A lone tryptophan marks this site on the target, a NadR/Ttd14 AAA domain-containing protein from Alphaproteobacteria. It sits in a loop leading into a helix, with a second loop of acidic residues and leucines nearby.

Target sequence: MRIAVTGTHGVGKTTLVEDIADAANQFDAIPEPFVVFQSDAAFVNGPNTDDFEEQLDQSCDLILGSTDESDLVFDRCPIDFLAYLDVVSGAEGSEWTPSPKQLARIERTLEALDLIVFVPLLDDDEIADSIEYPELRQQVDERLKAILREDELGLVESDCSLLEVVGRRQERVATVLSRLRTES

Starting design, a 70-residue minibinder: SEEERIEFFRLMVRFEREARELIEQGDKEGFEELYEEFKDLVKDDEEYYKYLEELYEELREEFDEFLRSR

This is the structural model for those sequences.
Amino acid sequence: MRIAVTGTHGVGKTTLVEDIADAANQFDAIPEPFVVFQSDAAFVNGPNTDDFEEQLDQSCDLILGSTDESDLVFDRCPIDFLAYLDVVSGAEGSEWTPSPKQLARIERTLEALDLIVFVPLLDDDEIADSIEYPELRQQVDERLKAILREDELGLVESDCSLLEVVGRRQERVATVLSRLRTES
Amino acid sequence: SEEERIEFFRLMVRFEREARELIEQGDKEGFEELYEEFKDLVKDDEEYYKYLEELYEELREEFDEFLRSR
């Protein structure tokens, strides 16, 4: 079972990834790309297209480079970076679209996942008060909702198993674990 | 327009997904027919036509590798 947890920054995504790995015992947690590849771009110069495009490629590398392994939970997937790229490129006065090569890699990467777990931003999210770049956080959440709930880009329509989680930390991990038992 | 860009992206996702099914089946003739059908859909837009051509070449390379590994 290969799982990715998607969501804007500051929604408890990394905690959920760690809780899944701890509770399921057979799962290994894979950190998000900037952690794995050393984050010199973790908002040092501010969010920008070049940094998120690199992280998109790294996300594909992590997921595609481990296709012979099972019971992995990834912190983020290419869908996260598509949402960030759309928002950040627009703020830079441009429109980012994946190249044909990038689209082919994104689709191969999504095919290599069994479950995408979406952590949406809620109206009264308790973790929001100290989060950097709060406007970006909100805009990325809106893009993720359009891509995942509304299937705006056609990426979810027939291939992705999608699970949206809400509630507190313990409820979120229980929802994922329940889904894993049903899928096995 | 933004709507036109989104519709084109959805079309490319559909092409890729249908192509990947044909690759998995080993149906090279079906894959080439699919490409010809999608070329007709975008033939009046040079940028879209070029995008499709490049995506086709990426997928063709994957198809050739799939056939060699069987």

All structures and binding outcomes here are computational predictions, and none has been measured.

The binder's first helix runs past the target's Glu95, Pro98, Leu103 and Glu107 and along the loop from Asp151 to Leu155. Its third helix lies against the target's Pro100 and Lys101. Every swap is in the binder, and each trial is compared with the working design, the best so far.

What happens with Phe9 to Met, Val13 to Leu and Glu47 to Arg? The variant ranks worse. Met9 keeps the target's Pro98 and Leu153 but lets go of Leu103 and Leu155, both of which Leu13 touches. The binder's Arg17 loses its hold on Leu155, perhaps displaced by the larger leucine one turn away. Position 47 has no steady contact either way.

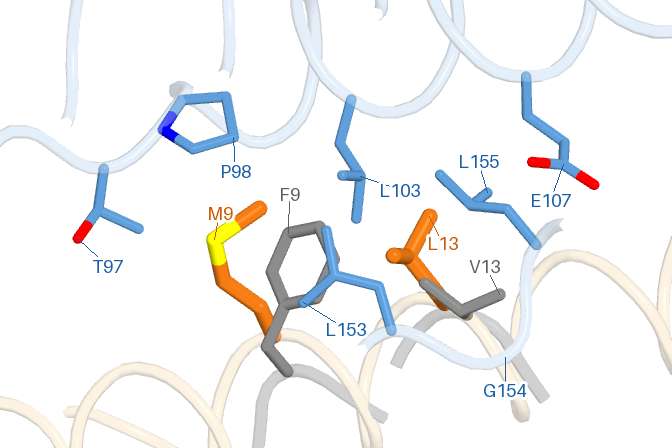
Val13 to Leu and Phe9 to Met near the target's Pro98, Leu103, Leu153 and Leu155, with old side chains gray, new ones orange and target residues blue. Here and below, any dashes link polar atoms that lie close in one sampled model; a bond that most other predictions lack is treated as absent in the text.

How does the design fare with Arg5 to Tyr and Ile6 to Lys? Predicted binding is weaker. Tyr5 rests against the target's Thr97, giving up arginine's hydrogen bond there and its salt bridge to Glu95. Lys6 adds a salt bridge to the target's Glu152, but the exchange does not appear to pay.

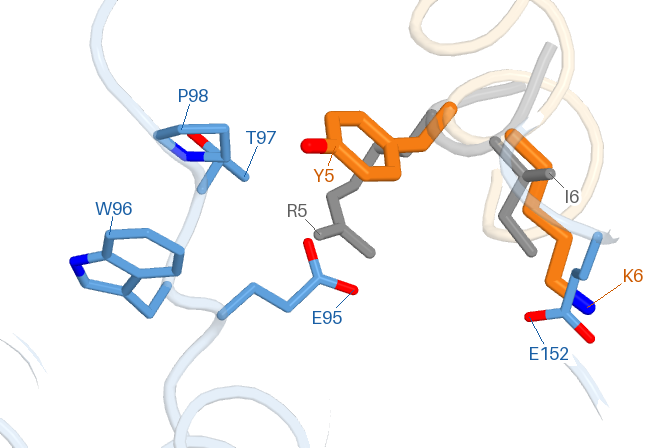
Arg5 to Tyr and Ile6 to Lys beside the target's Glu95, Thr97 and Glu152.

What about Arg5 to Tyr with Phe15 to Ala and Glu58 to Val? This combination is predicted to improve binding and becomes the working design. The Tyr5 ring now lies against both Glu95 and Thr97 of the target, and the binder's Phe9 also reaches Leu82. Val58 keeps the contact with the target's Lys101, while position 15 is off the interface. No single swap can take the credit, but the arginine's salt bridge looks dispensable.

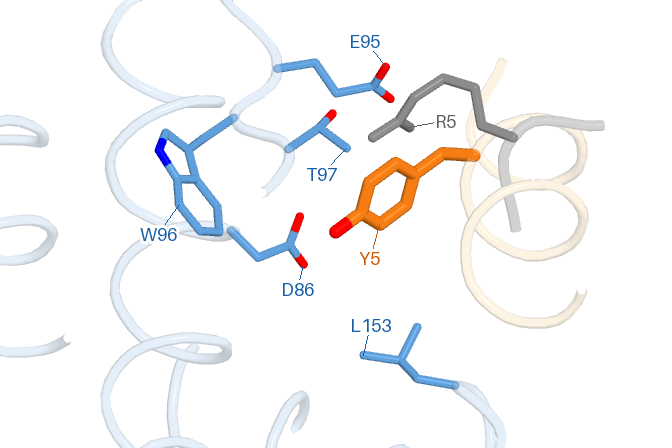
Arg5 to Tyr near the target's Glu95, Trp96 and Thr97.

What follows from Arg10 to Trp, Glu24 to Asn and Val58 to Lys? The variant ranks far worse, and no reliable complex is predicted. Arg10 had hydrogen-bonded to the target's backbone at Asp151 and Glu152, which a bulky indole may be unable to reproduce. Lys58 could also be repelled by the target's Lys101. Glu24 had only sat near another acid, the target's Glu111.

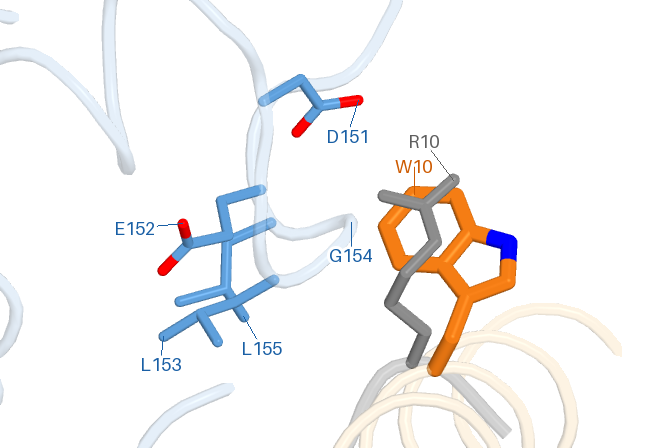
Arg10 to Trp, overlaid on the working design's pose, by the target's Asp151, Glu152 and Leu153.

Where do Phe8 to Tyr, Glu54 to Tyr and Glu62 to Ile lead? They underperform by a wide margin in silico. Tyr8 loses phenylalanine's contact with the target's Thr97, and Ile62 no longer grazes Ala104 and Arg108. Tyr54 still meets the target's Pro100. These modest changes do not fully explain so large a drop.

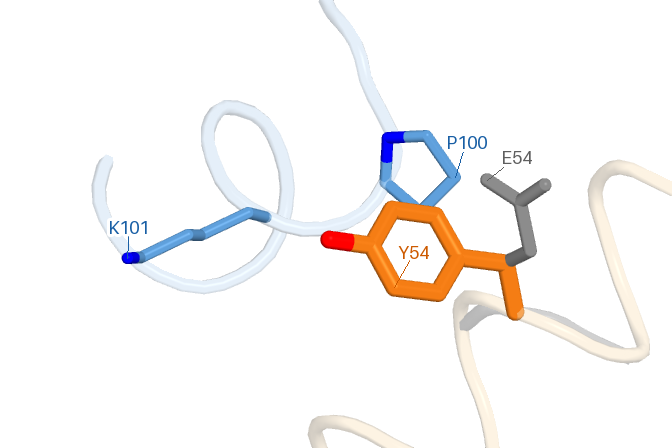
Glu54 to Tyr beside the target's Pro100 and Lys101.

What is the effect of Arg10 to Lys, Met12 to Leu and Arg17 to Glu? Predicted binding is much weaker. Lys10 stays against the target's Glu152 and Leu153 but loses the backbone hydrogen bonds. Glu17 replaces a salt bridge to the target's Glu107 with like charges, and drops the backbone bonds to Gly154 and Leu155. These losses probably outweigh Leu12's closer fit against the target's Leu103.

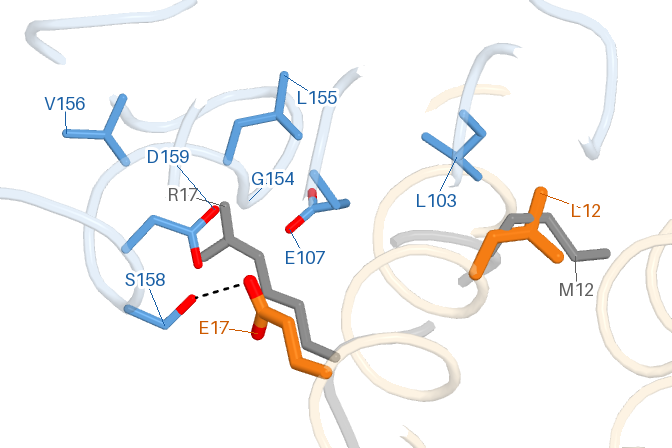
Arg17 to Glu and Met12 to Leu near the target's Leu103, Glu107, Gly154 and Leu155.

How do Phe9 to Met, Arg20 to Leu and Glu62 to Asp compare? They are predicted to impair binding. Met9 covers less hydrophobic surface, leaving the target's Leu82, Leu103 and Leu155. Leu20 trades contact with the target's Arg108 for Glu107, a charged partner poorly suited to leucine, and Asp62 only brushes Arg108.

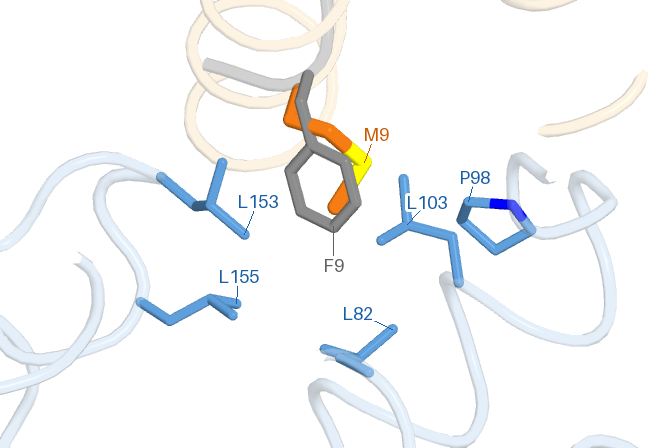
Phe9 to Met among the target's Leu82, Pro98, Leu103, Leu153 and Leu155.

And Phe9 to Met with Glu47 to Arg? This pair outperforms the working design in silico and replaces it. Met9 again touches only the target's Pro98 and Leu153, and Arg47 just grazes Thr97, so the contacts do not explain the gain. One less acid and one more base might suit the target's acidic loops. The first trial had this pair too, but with Leu13 and on the starting design, so context seems to matter.

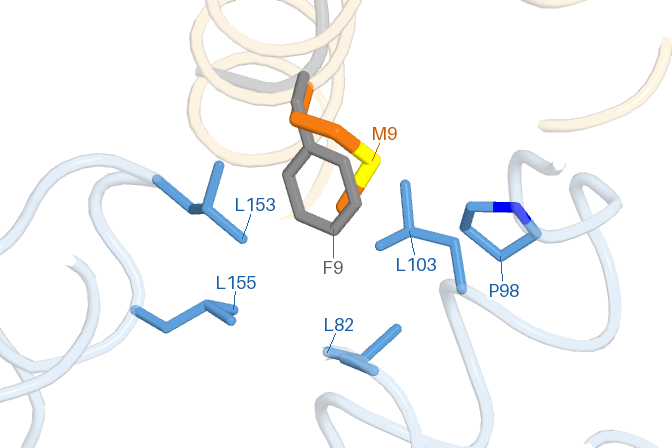
Phe9 to Met, with the target's Pro98, Leu153 and neighboring leucines.

What comes of Glu2 to Gln, Arg17 to Lys and Glu24 to Asp? Predicted binding is about the same, so the working design stays. Gln2 gives up a salt bridge to the target's Arg143, but escapes the like charges of Asp86 and Glu152 and hydrogen-bonds to Asp86. Lys17 keeps the salt bridge to the target's Glu107 without arginine's backbone bonds, and Asp24 withdraws from Glu111. Gains and losses may cancel.

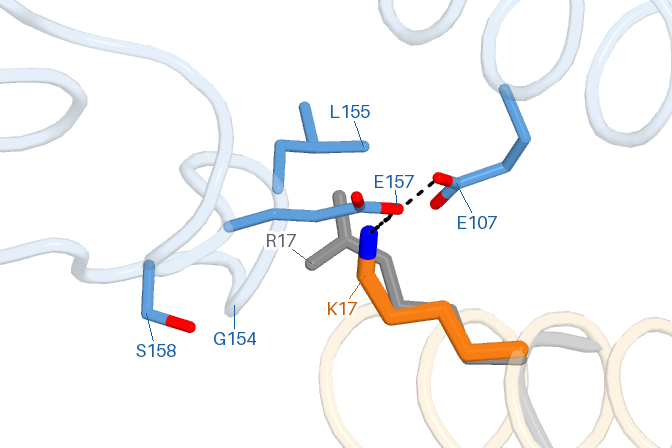
Arg17 to Lys near the target's Glu107, Gly154 and Leu155.

What do Arg17 to Gln, Tyr51 to Trp and Leu55 to Ala do? The design ranks far worse. Gln17 hydrogen-bonds to the target's Glu107 but loses the loop around Leu155. Trp51 keeps a backbone bond to the target's Pro98 and reaches Leu103, while losing Ser99. Ala55 offers the target's Pro100 only a methyl group. The grip may be loosened on both helices.

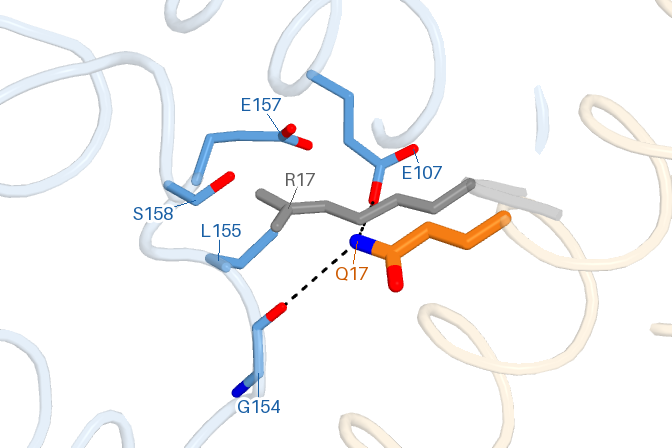
Arg17 to Gln between the target's Glu107 and Leu155.

How does the binder respond to Arg17 to Tyr, Arg20 to Trp and Tyr51 to Val? It underperforms sharply in silico, with no dependable placement on the target. Large rings replace flexible arginines beside the target's Glu107 and Arg108. Valine also lacks the hydroxyl and reach with which Tyr51 met the target's Pro98 and Ser99. Any of these could contribute.

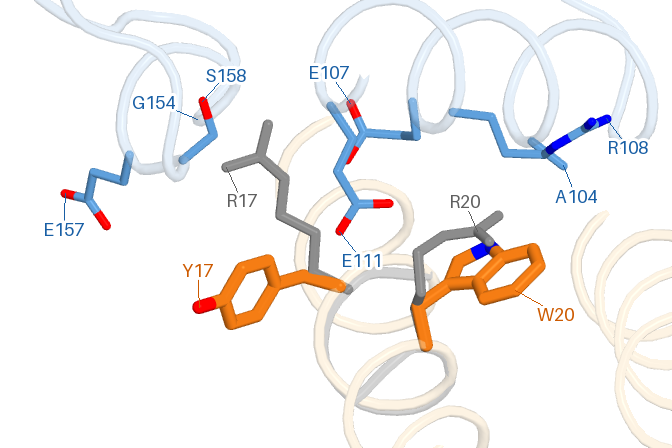
Arg17 to Tyr and Arg20 to Trp, overlaid on the working design's pose, near the target's Glu107 and Arg108.

What results from Glu54 to Leu and Leu55 to His? They are predicted to impair binding greatly. Both positions still touch the target's Pro100, so the contacts leave the loss unexplained. Histidine may be too polar for the proline ring, and removing Glu54 may sacrifice a longer-range attraction to the target's Lys101.

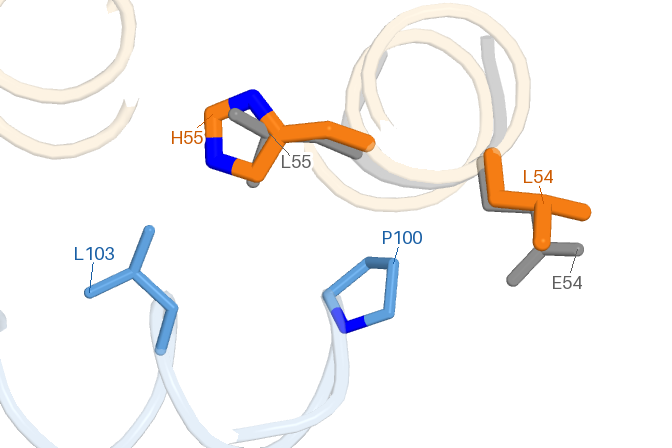
Leu55 to His and Glu54 to Leu beside the target's Pro100 and Leu103.

What about Glu54 to Lys and Glu62 to Phe? This variant ranks far worse, and its bound arrangement is too uncertain to read. Glu54 had rested against the target's Pro100, and Glu62 had skimmed Ala104 and Arg108. Removing both acids and adding a lysine may be unfavorable near the target's Lys101 and Arg108.

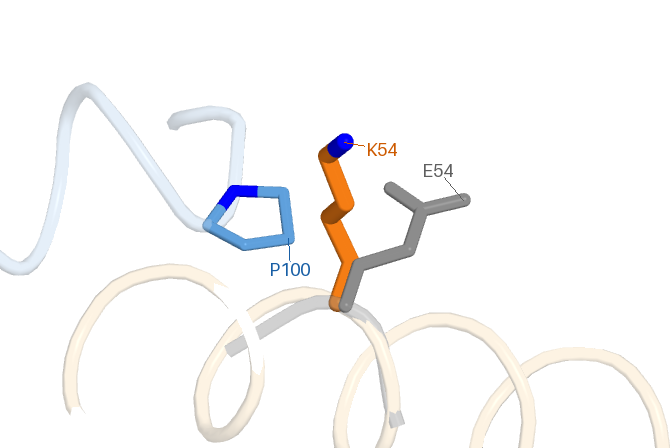
Glu54 to Lys, overlaid on the working design's pose, beside the target's Pro100.

How does Arg17 to Gln fare alongside Glu62 to Phe? The ranking is essentially unchanged, and neither swap is kept. Gln17 hydrogen-bonds to the target's Glu107, Ser158 and Gly154 backbone, while the binder's Arg20 takes over the salt bridge to Glu107. Phe62 settles against the target's Ala104 and Arg108. Both swaps can thus be tolerated, which shifts suspicion for the earlier losses toward their partners at positions 51, 54 and 55.

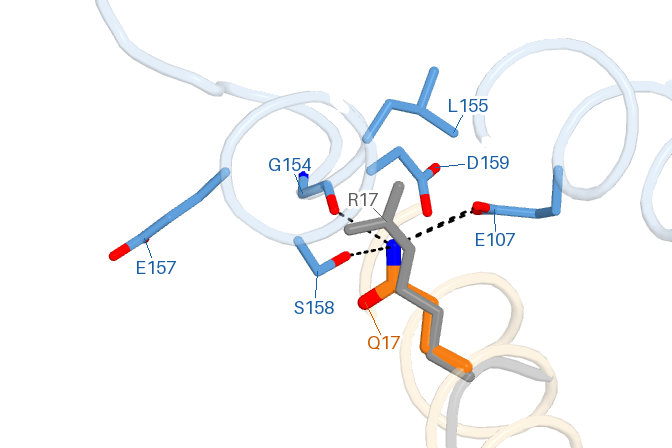
Arg17 to Gln near the target's Glu107, Gly154 and Ser158.

What happens with Met9 to Gln, Leu55 to Ile and Glu62 to Tyr? Predicted binding is far weaker, and no trustworthy complex emerges. Gln9 would put a polar amide where methionine met the target's Pro98 and Leu153, a plausible cost. Ile55 changes the shape facing the target's Pro100, and Tyr62 adds bulk near Arg108, so the cause remains open.

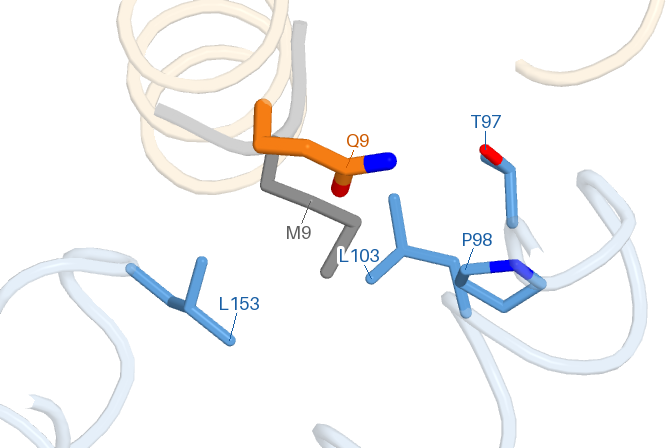
Met9 to Gln near the target's Pro98, Leu103 and Leu153.

The best design overall carries Arg5 to Tyr, Phe9 to Met, Phe15 to Ala, Glu47 to Arg and Glu58 to Val. It ranks far better than the start, and its interface is predicted with confidence.

Final design: SEEEYIEFMRLMVRAEREARELIEQGDKEGFEELYEEFKDLVKDDERYYKYLEELYEVLREEFDEFLRSR

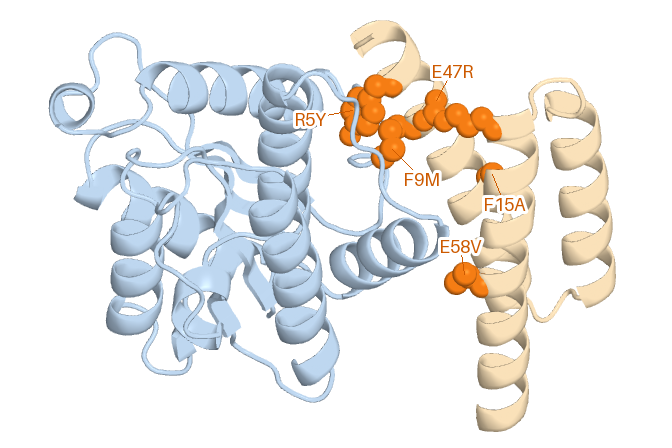
The final complex, with the target pale blue, the binder pale orange and side chains that differ from the start as orange spheres.

What does this target want from a binder? Since swaps always came in groups, each preference is an inference. On the first helix, the predictions favor a hydrophobic Met or Phe at position 9 against the target's Pro98 and Leu153, and a compact Val13 against Leu155. Tyr5 and Phe8 suit the target's Thr97. Arg10 supplies hydrogen bonds to the target's backbone at Asp151 and Glu152. Position 17 needs a flexible hydrogen-bond donor toward the target's Glu107, with Arg retained and Lys or Gln tolerated in some combinations.

On the third helix, the predictions favor keeping Tyr51, Glu54 and Leu55 around the target's Pro100, since every variant that altered one of them ranked far worse. They also argue against a polar side chain at binder position 9, an acid at 17, large rings at 10, 17 or 20, and lysine at 54 or 58 near the target's Lys101.